This site on a bacterial thioredoxin domain-containing protein posed a mixed chemical problem. Greasy helical side chains lay between arginines and beside loops rich in amide groups, so a binder had to cover nonpolar surface while finding partners for the polar atoms around it.

Target sequence: MSTLRPTLNAQDHIQGRPDAPIQLVEYGDYECPFCGRAHLIVKAVQRAMGDDLLFAFRNFPLSQVHPHALRAAQAAEAAGLQDRFWPMHDLLFQNQQFLEDGHLLRYAGLIGCDVDQFAQDIDSEEVAEKVRSDFLSGARSGVNGTPTFFINGERYDASWEPDVLLSVLQELRGVRELR

Starting minibinder sequence: EEERVELIFKLMEKLSGDIREFFIKFFLKMAKKADEDDEEFEDVYEFFKNLIESYLRNKNGNPKEFILKIKTFLSFFFGDDFDDDDFELFLKLV

A model of the two together, with the target as the first chain:
């Protein structure tokens, strides 16, 4: 069973409390339809788990399969430089059919980014390296497709349908809270 | 390193002819390039191990999609040193 490498650190985009008992990490691709469905499921799981769940997203753009995946990942990271990662992340998954550069600039404007700065950042070495680092960390961690989930640092290979994933997370929460 | 190489070759024995030969040649090429950095070799090893295992679990999978995932990894791994011509020539074998 593959383990998450590196573990969550300051370079990761997280939602939830840093000290939550359960950590869910997703390696994803903004142009992957399965990741689009997973986005809805993660939202539902986050609502059900509340403060007990920390969620992190790492880029794994399958750019040779999905022509816009790399730029979309770069757009999320560029927005992240303006503290707008999660709003961009949501828009990208909500609009998976509209991921061309013109669309990405429009999304940056809609979420309150300085669009001129965003346009510079999306092409920057800093953003490209973050996406590359995420991808290679996924490869190191055993990711070979998207979405791939890790729960508390261990690869999750079972169904990520809402009922199944939520049941697993609730069971783990119960064990950690009682001990 | 030698134990991981042996494991990878054992996994490759489960692949069909042309795909197996592609993996052997390419794994050796990448391992030789990664010889400067143990972390790069670990990236190569883990990626190929997991990709081969995933392919074997889905024996009726799409060979083209499998090869394109490899190409994506190579593009990130080699960066500016990635040579599309070498990869395209090999794609003709698949």
């Amino acid at each position: 069973m593959s383990t998450l490498r590196p573990t969550l650190n300051a370079q990761d985009h997280i939602q939830g409390r840093p000290d939550a008992p359960i950590q869910l990490v997703e390696y994803g691709d903004y142009e992957c339809p399965f990741c689009g469905r997973a986005h809805l499921i993660v939202k539902a799981v986050q609502r059900a788990m509340g403060d007990d769940l920390l969620f992190a997203f790492r880029n794994f753009p399958l750019s040779q399969v999905h022509p816009h995946a790399l730029r979309a990942a770069q757009a999320a990271e560029a927005a992240g430089l303006q503290d707008r990662f999660w709003p961009m992340h949501d828009l990208l998954f909500q609009n998976q059919q509209f991921l061309e550069d013109g669309h990405l600039l429009r999304y940056a404007g809609l979420i309150g980014c300085d669009v001129d700065q965003f346009a510079q950042d999306i092409d920057s070495e800093e953003v490209a390296e973050k996406v590359r680092s995420d991808f290679l960390s996924g490869a190191r961690s055993g990711v070979n497709g998207t979405p791939t989930f890790f729960i508390n640092g261990e690869r999750y290979d079972a169904s990520w349908e809402p009922d199944v994933l939520l049941s697993v997370l609730q069971e783990l929460r119960g064990v950690r809270e009682l001990r | 390193e030698e134990e991981r190489v042996e494991l990878i070759f054992k996994l490759m024995e489960k692949l069909s002819g042309d795909i197996r030969e592609f993996f052997i040649k390419f794994f050796l090429k990448m391992a030789k390039k990664a010889d400067e950095d143990d972390e790069e070799f670990e990236d190569v090893y883990e990626f190929f191990k997991n990709l081969i295992e995933s392919y074997l679990r889905n024996k009726n999978g799409n060979p083209k999609e499998f090869i394109l995932k490899i190409k994506t990894f190579l593009s990130f791994f080699f960066g500016d040193d990635f040579d599309d011509d070498d990869f395209e020539l090999f794609l003709k074998l698949v």

The 94-residue binder met the site with helices 3 and 4. All structures and outcomes here are model predictions, untested by experiment.

## Mutant 1: E46N/F76N

Binder Glu46 only grazed the target, whereas Phe76 nestled among target Pro61, Leu70, Val131, Arg132 and Phe135. Predicted binding was far weaker than for the starting design, with no reliable docking. A small amide probably could not replace a ring in that largely nonpolar pocket.

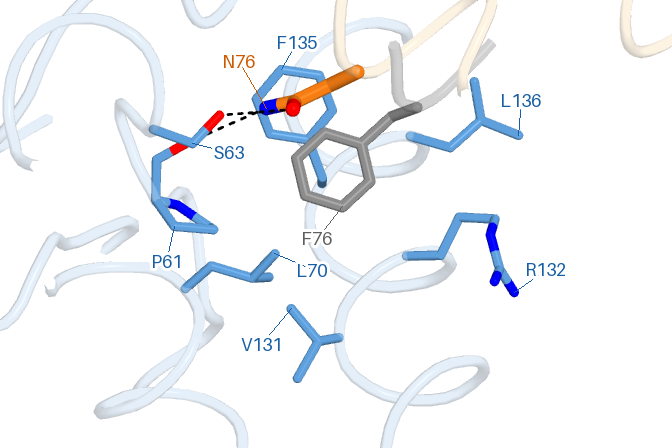
F76N near target Pro61, Leu70, Val131, Arg132 and Phe135, with the old side chain gray, the new one orange and target residues blue. These views use one predicted model apiece and draw its polar contacts as dashes; a bond that most other predictions lack is treated as absent in the text.

## Mutant 2: D43I/D84Q

Binder Asp43 formed a salt bridge with target Arg140, and Asp84 had no lasting contact. The pair was predicted to strengthen binding and became the current lead. Ile43 lay against target Leu136 and Arg140, while binder Glu42 picked up a salt bridge to that arginine. Some contacts elsewhere lapsed, but covering the leucine while retaining charge pairing plausibly outweighed them.

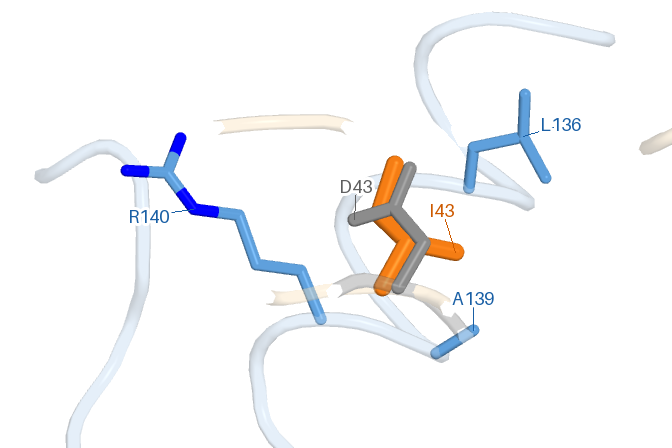
D43I beside target Leu136, Ala139 and Arg140.

## Mutant 3: L68K/T72S/F76V

Binder Leu68 touched target Gln64 and Val65, and Phe76 filled its pocket. Thr72 contacted target Leu62, Gln64 and Phe135 and hydrogen-bonded to the Gln64 backbone. Predicted binding was sharply reduced, and the placement became uncertain. Trimming both Thr72 and Phe76 may have removed too much packing around target Phe135.

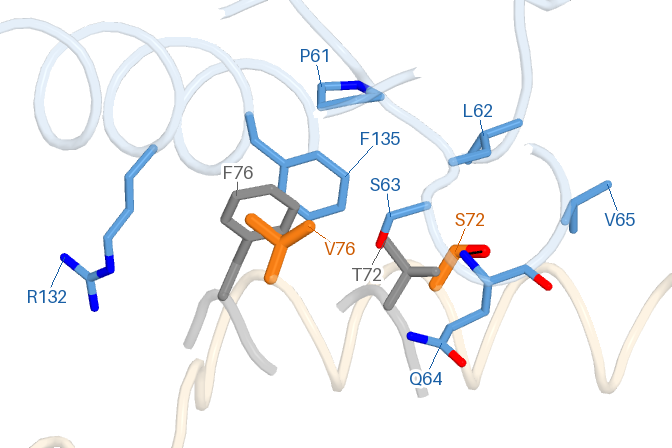
T72S/F76V near target Pro61, Leu62, Gln64, Arg132 and Phe135.

## Mutant 4: E39I/F73V/F76V

Binder Glu39 paired with target Arg140, Phe73 covered target Phe135 and Ala139, and Phe76 occupied the adjoining pocket. This mutant was predicted to bind far worse, and no dependable complex emerged. Two rings and an acid went together, so the blame could not be apportioned.

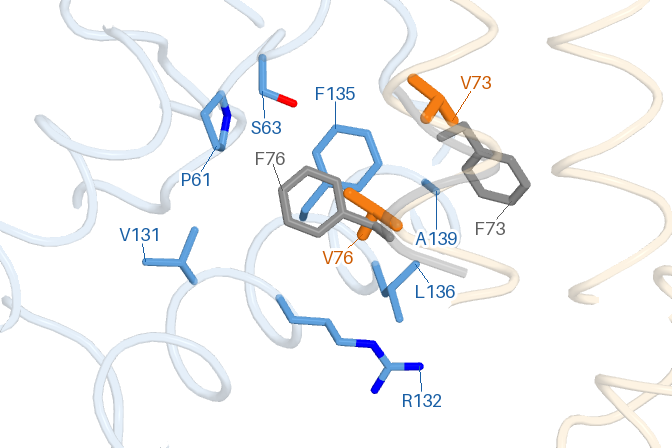
F76V/F73V laid onto the earlier design's pose, near target Pro61, Arg132, Phe135 and Ala139.

## Mutant 5: E39A/N50T/K71Q

Besides the Glu39 salt bridge, these substitutions involved binder Asn50, hydrogen-bonded to the target Gly142 backbone, and Lys71, resting on target Gln64. Predicted binding was weaker. Gln71 kept its contact, but Ala39 hardly reached target Arg140, and Thr50 touched target Asn144 without the bond to Gly142. Either lost polar interaction could explain the decline.

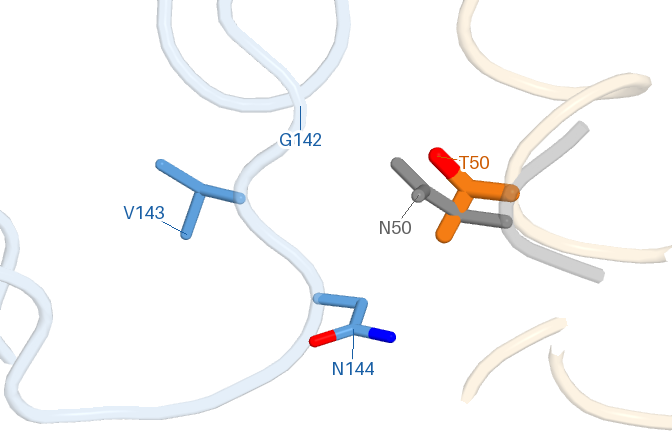
N50T beside target Gly142, Val143 and Asn144.

## Mutant 6: E46N/N50S/L68K

In the current lead, binder Glu46 leaned on target Arg140, Asn50 bonded to target Gly142, and Leu68 touched target Gln64 and Val65. Predicted binding was improved, and all three substitutions were carried forward.

Asn46 hydrogen-bonded to the target Arg140 backbone, Ser50 bonded to both target Gly142 and Asn144, and Lys68 kept the leucine's partners. Binder Phe47 and Ser54 also engaged Asn144, suggesting that the small serine let helix 3 settle against the loop. E46N and L68K had both appeared in much poorer mutants, a warning against judging a substitution by its company.

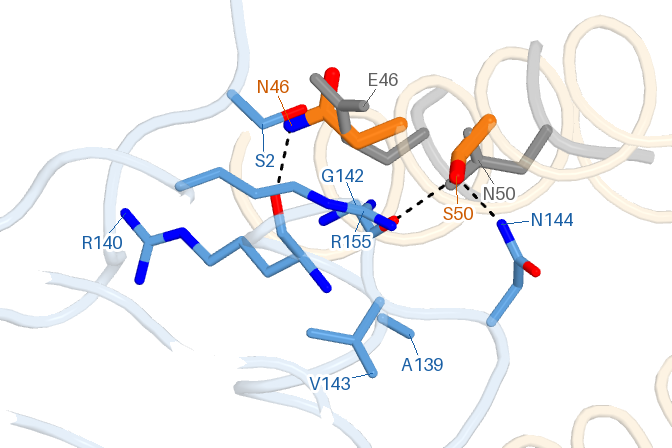
N50S/E46N near target Arg140, Gly142 and Asn144.

## Mutant 7: E42N/F73L

Binder Glu42 now bridged target Arg5 and Arg140, while Phe73 lay on target Phe135 and Ala139. The substitutions were predicted to weaken binding greatly, leaving no trustworthy pose. Asparagine lacks the charge and leucine the broad aromatic face, and both may have mattered.

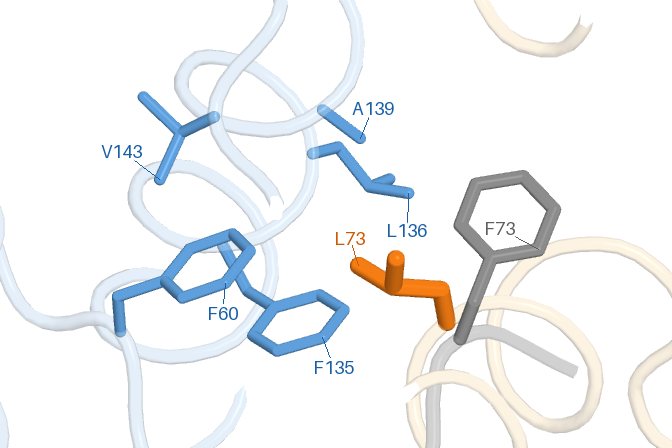
F73L near target Phe135, Leu136 and Ala139.

## Mutant 8: S50N/K69S/F73I

Binder Ser50 bonded to target Gly142 and Asn144, Lys69 to the Asn144 backbone, and Phe73 covered target Phe135 and Ala139. Predicted binding was much weaker, with the docking unresolved. Asn50 had been tolerated earlier, so the shortened Lys69 and the missing ring seemed likelier causes.

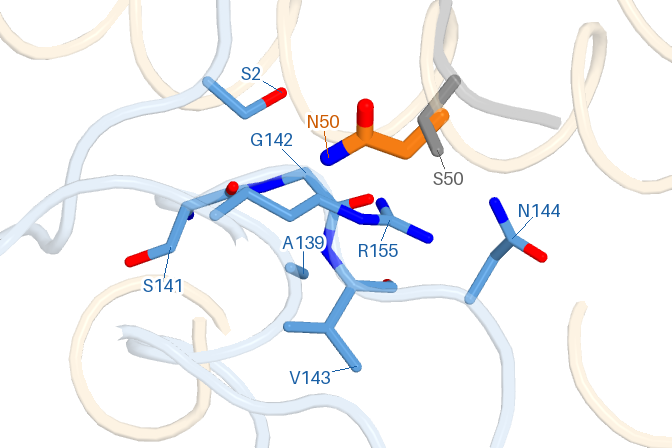
S50N laid onto the earlier design's pose, near target Gly142, Val143 and Asn144.

## Mutant 9: K69Y/F77W

Binder Lys69 reached the backbone of target Asn144, and Phe77 touched target Leu136 and made a backbone hydrogen bond to target Arg132. The mutant was predicted to bind much worse. Tyr69 contacted target Phe60, Phe135 and Asn144, and Trp77 stayed on Leu136, but both hydrogen bonds vanished. Binder Phe47 also lost its contacts, and Ser50 its bond to target Gly142, as though the added bulk had pushed helix 3 away.

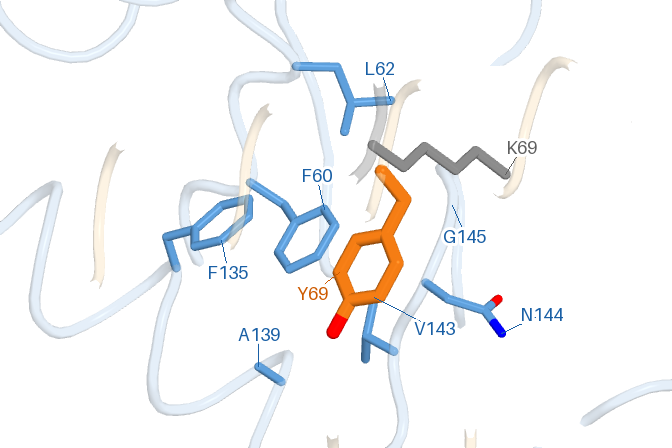
K69Y near target Phe60, Phe135 and Asn144.

## Mutant 10: R4I/E42Q

Binder Arg4 had no persistent partner, while Glu42 paired with target Arg5 and Arg140. Predicted binding was reduced. Neither new residue held a contact. Glutamine is nearly the shape of glutamate, so lost charge was the most natural explanation.

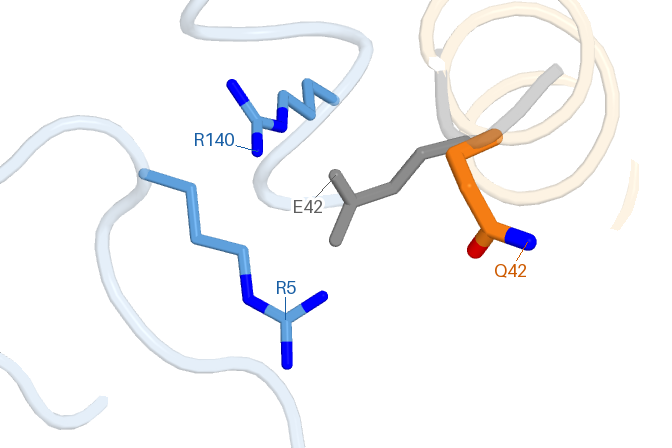
E42Q beside target Arg5 and Arg140.

## Mutant 11: F23V/S75E

Binder Phe23 made no stable contact, and Ser75 just brushed target Ser63. Predicted binding was stronger, making this the current lead. Glu75 lay along target Gln64 and hydrogen-bonded to it, probably helped by its greater reach. Val23 remained off the interface, though an indirect contribution was possible.

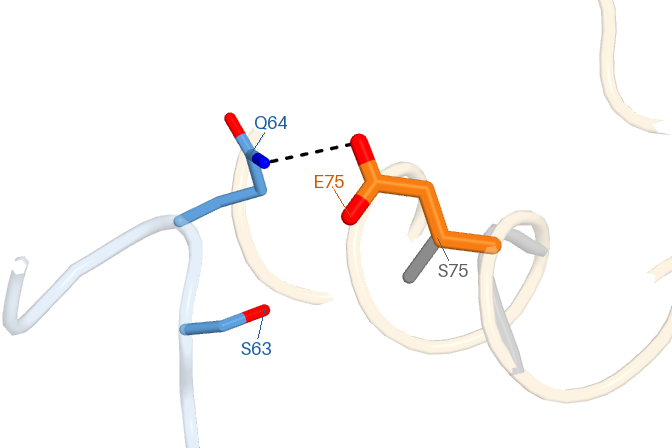
S75E beside target Ser63 and Gln64.

## Mutant 12: S16K/I67L/L89Y

None of binder Ser16, Ile67 or Leu89 consistently touched the target. Predicted binding was essentially unchanged, and the substitutions were not kept. Their replacements made no lasting contacts either, which fitted the neutral result.

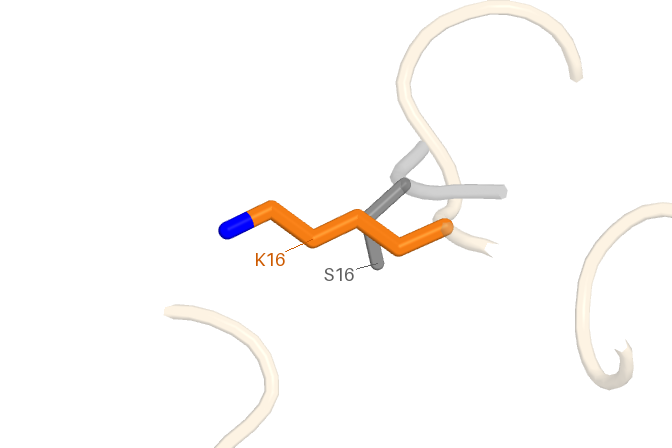
S16K, with no target residue close enough to be drawn.

## Mutant 13: D38E/S54D/E65I

Binder Asp38 and Glu65 lacked regular partners, and Ser54 by now only skimmed target Asn144. The combination was predicted to strengthen binding and became the current lead. Asp54 hydrogen-bonded to Asn144, whose amide suits a carboxylate acceptor. That bond was the clearest candidate for the gain, although binder Phe73 also regained target Leu136. Ile65 grazed target Val65, and Glu38 stayed clear.

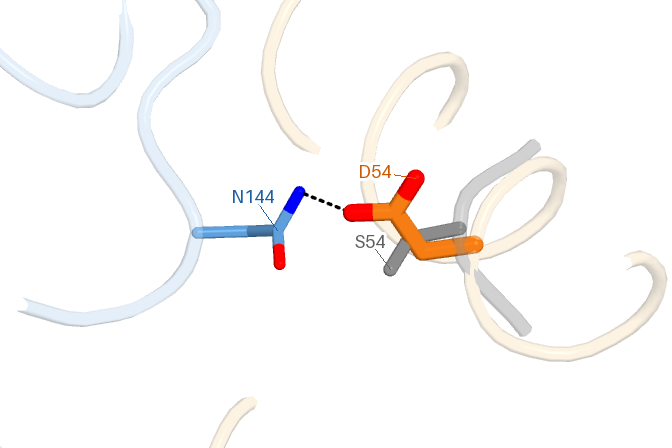
S54D beside target Asn144.

## Mutant 14: I43R/S50A/F76M

Binder Ile43 rested on target Leu136 and Arg140, Ser50 bonded to target Gly142 and Asn144, and Phe76 sat in its pocket. Predicted binding was drastically reduced, and the binder could not be placed with confidence. Each change had a plausible cost: a positive charge beside target Arg140, a missing hydroxyl, and a flexible chain replacing a ring.

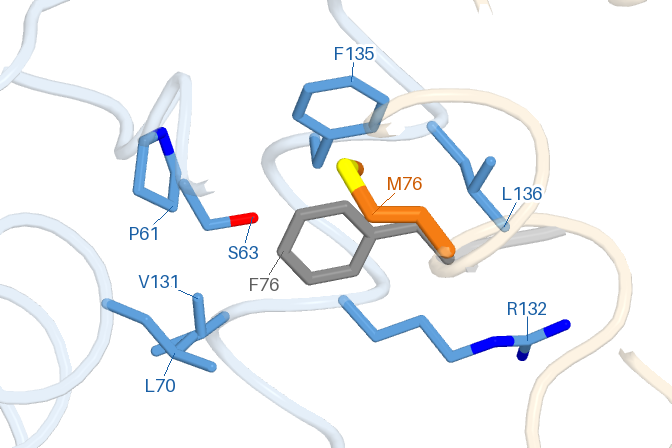
F76M laid onto the earlier design's pose, near target Pro61, Leu70, Val131 and Phe135.

## Mutant 15: D54E/F76I

Binder Asp54 bonded to target Asn144, and Phe76 reached target Pro61, Leu70 and Val131 as well as Arg132 and Phe135. Predicted binding was far weaker. Glu54 scarcely met Asn144, while Ile76 touched target Arg132, Phe135 and Leu136 but missed the rest of the pocket. Hydrophobicity without reach was apparently insufficient, though the lost hydrogen bond may have shared the blame.

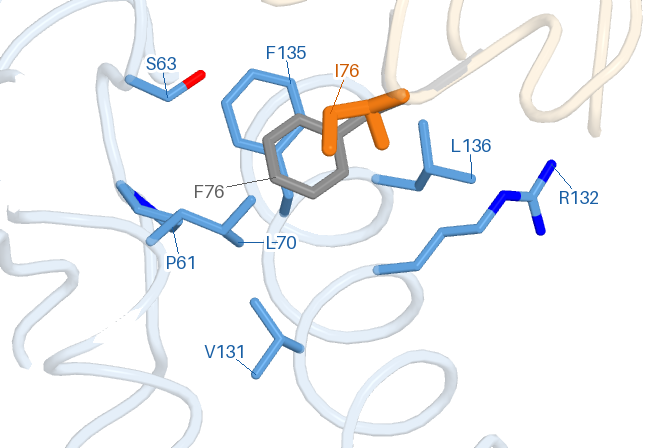
F76I near target Pro61, Leu70, Val131, Arg132, Phe135 and Leu136.

## Mutant 16: D54T/I70V/F76V

Binder Asp54 and Phe76 held those same contacts, and Ile70 had none of note. The mutant was predicted to bind worse. Thr54 preserved the bond to target Asn144, while Val76, like isoleucine, missed target Pro61, Leu70 and Val131. The underfilled pocket probably cost binding, and the retained bond may explain why the decline was milder than in mutant 15.

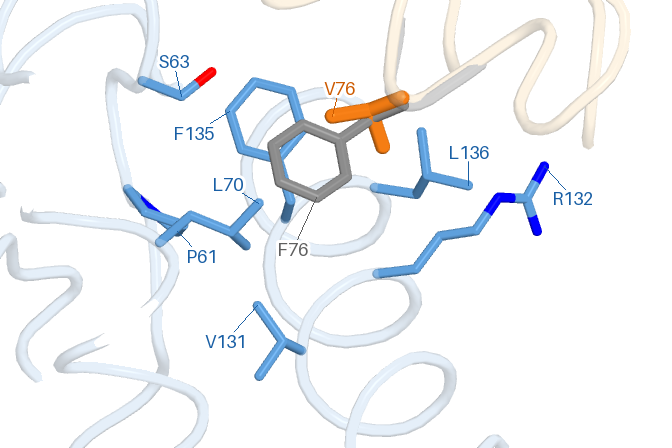
F76V near target Pro61, Leu70, Val131, Arg132, Phe135 and Leu136.

## What the target wants

Mutant 13 was the best design, combining D43I/D84Q, E46N/N50S/L68K, F23V/S75E and D38E/S54D/E65I. It had a confidently modelled interface and was predicted to bind far better than the starting design.

Final sequence: EEERVELIFKLMEKLSGDIREFVIKFFLKMAKKADEDEEEFEIVYNFFKSLIEDYLRNKNGNPKIFIKKIKTFLEFFFGDDFDQDDFELFLKLV

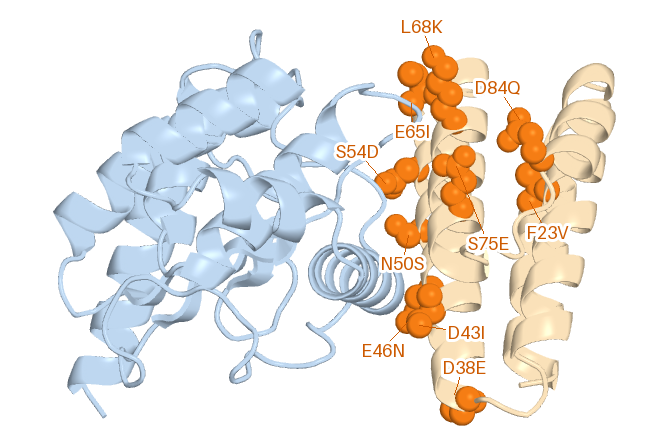
The final complex, with the target pale blue, the binder pale orange and side chains that differ from the start as orange spheres.

Although substitutions were never tested singly, the predictions favored an aromatic center on helix 4: Phe76 in the pocket by target Pro61, Leu70 and Val131, and Phe73 over target Phe135 and Ala139, flanked by binder Thr72 and Ile43. Around it they favored acids at binder positions 39 and 42 facing the target's arginines, and Glu75 reaching target Gln64. The target loop around Gly142 and Asn144 was best served by short hydrogen-bonding side chains, Ser50 and Asp54, with Asn46 nearby and the slender Lys69 reaching its backbone.

The predictions argued against shrinking either central ring, neutralizing those acids, placing a positive charge at binder position 43, lengthening Asp54, or crowding positions 69 and 77 with larger aromatics.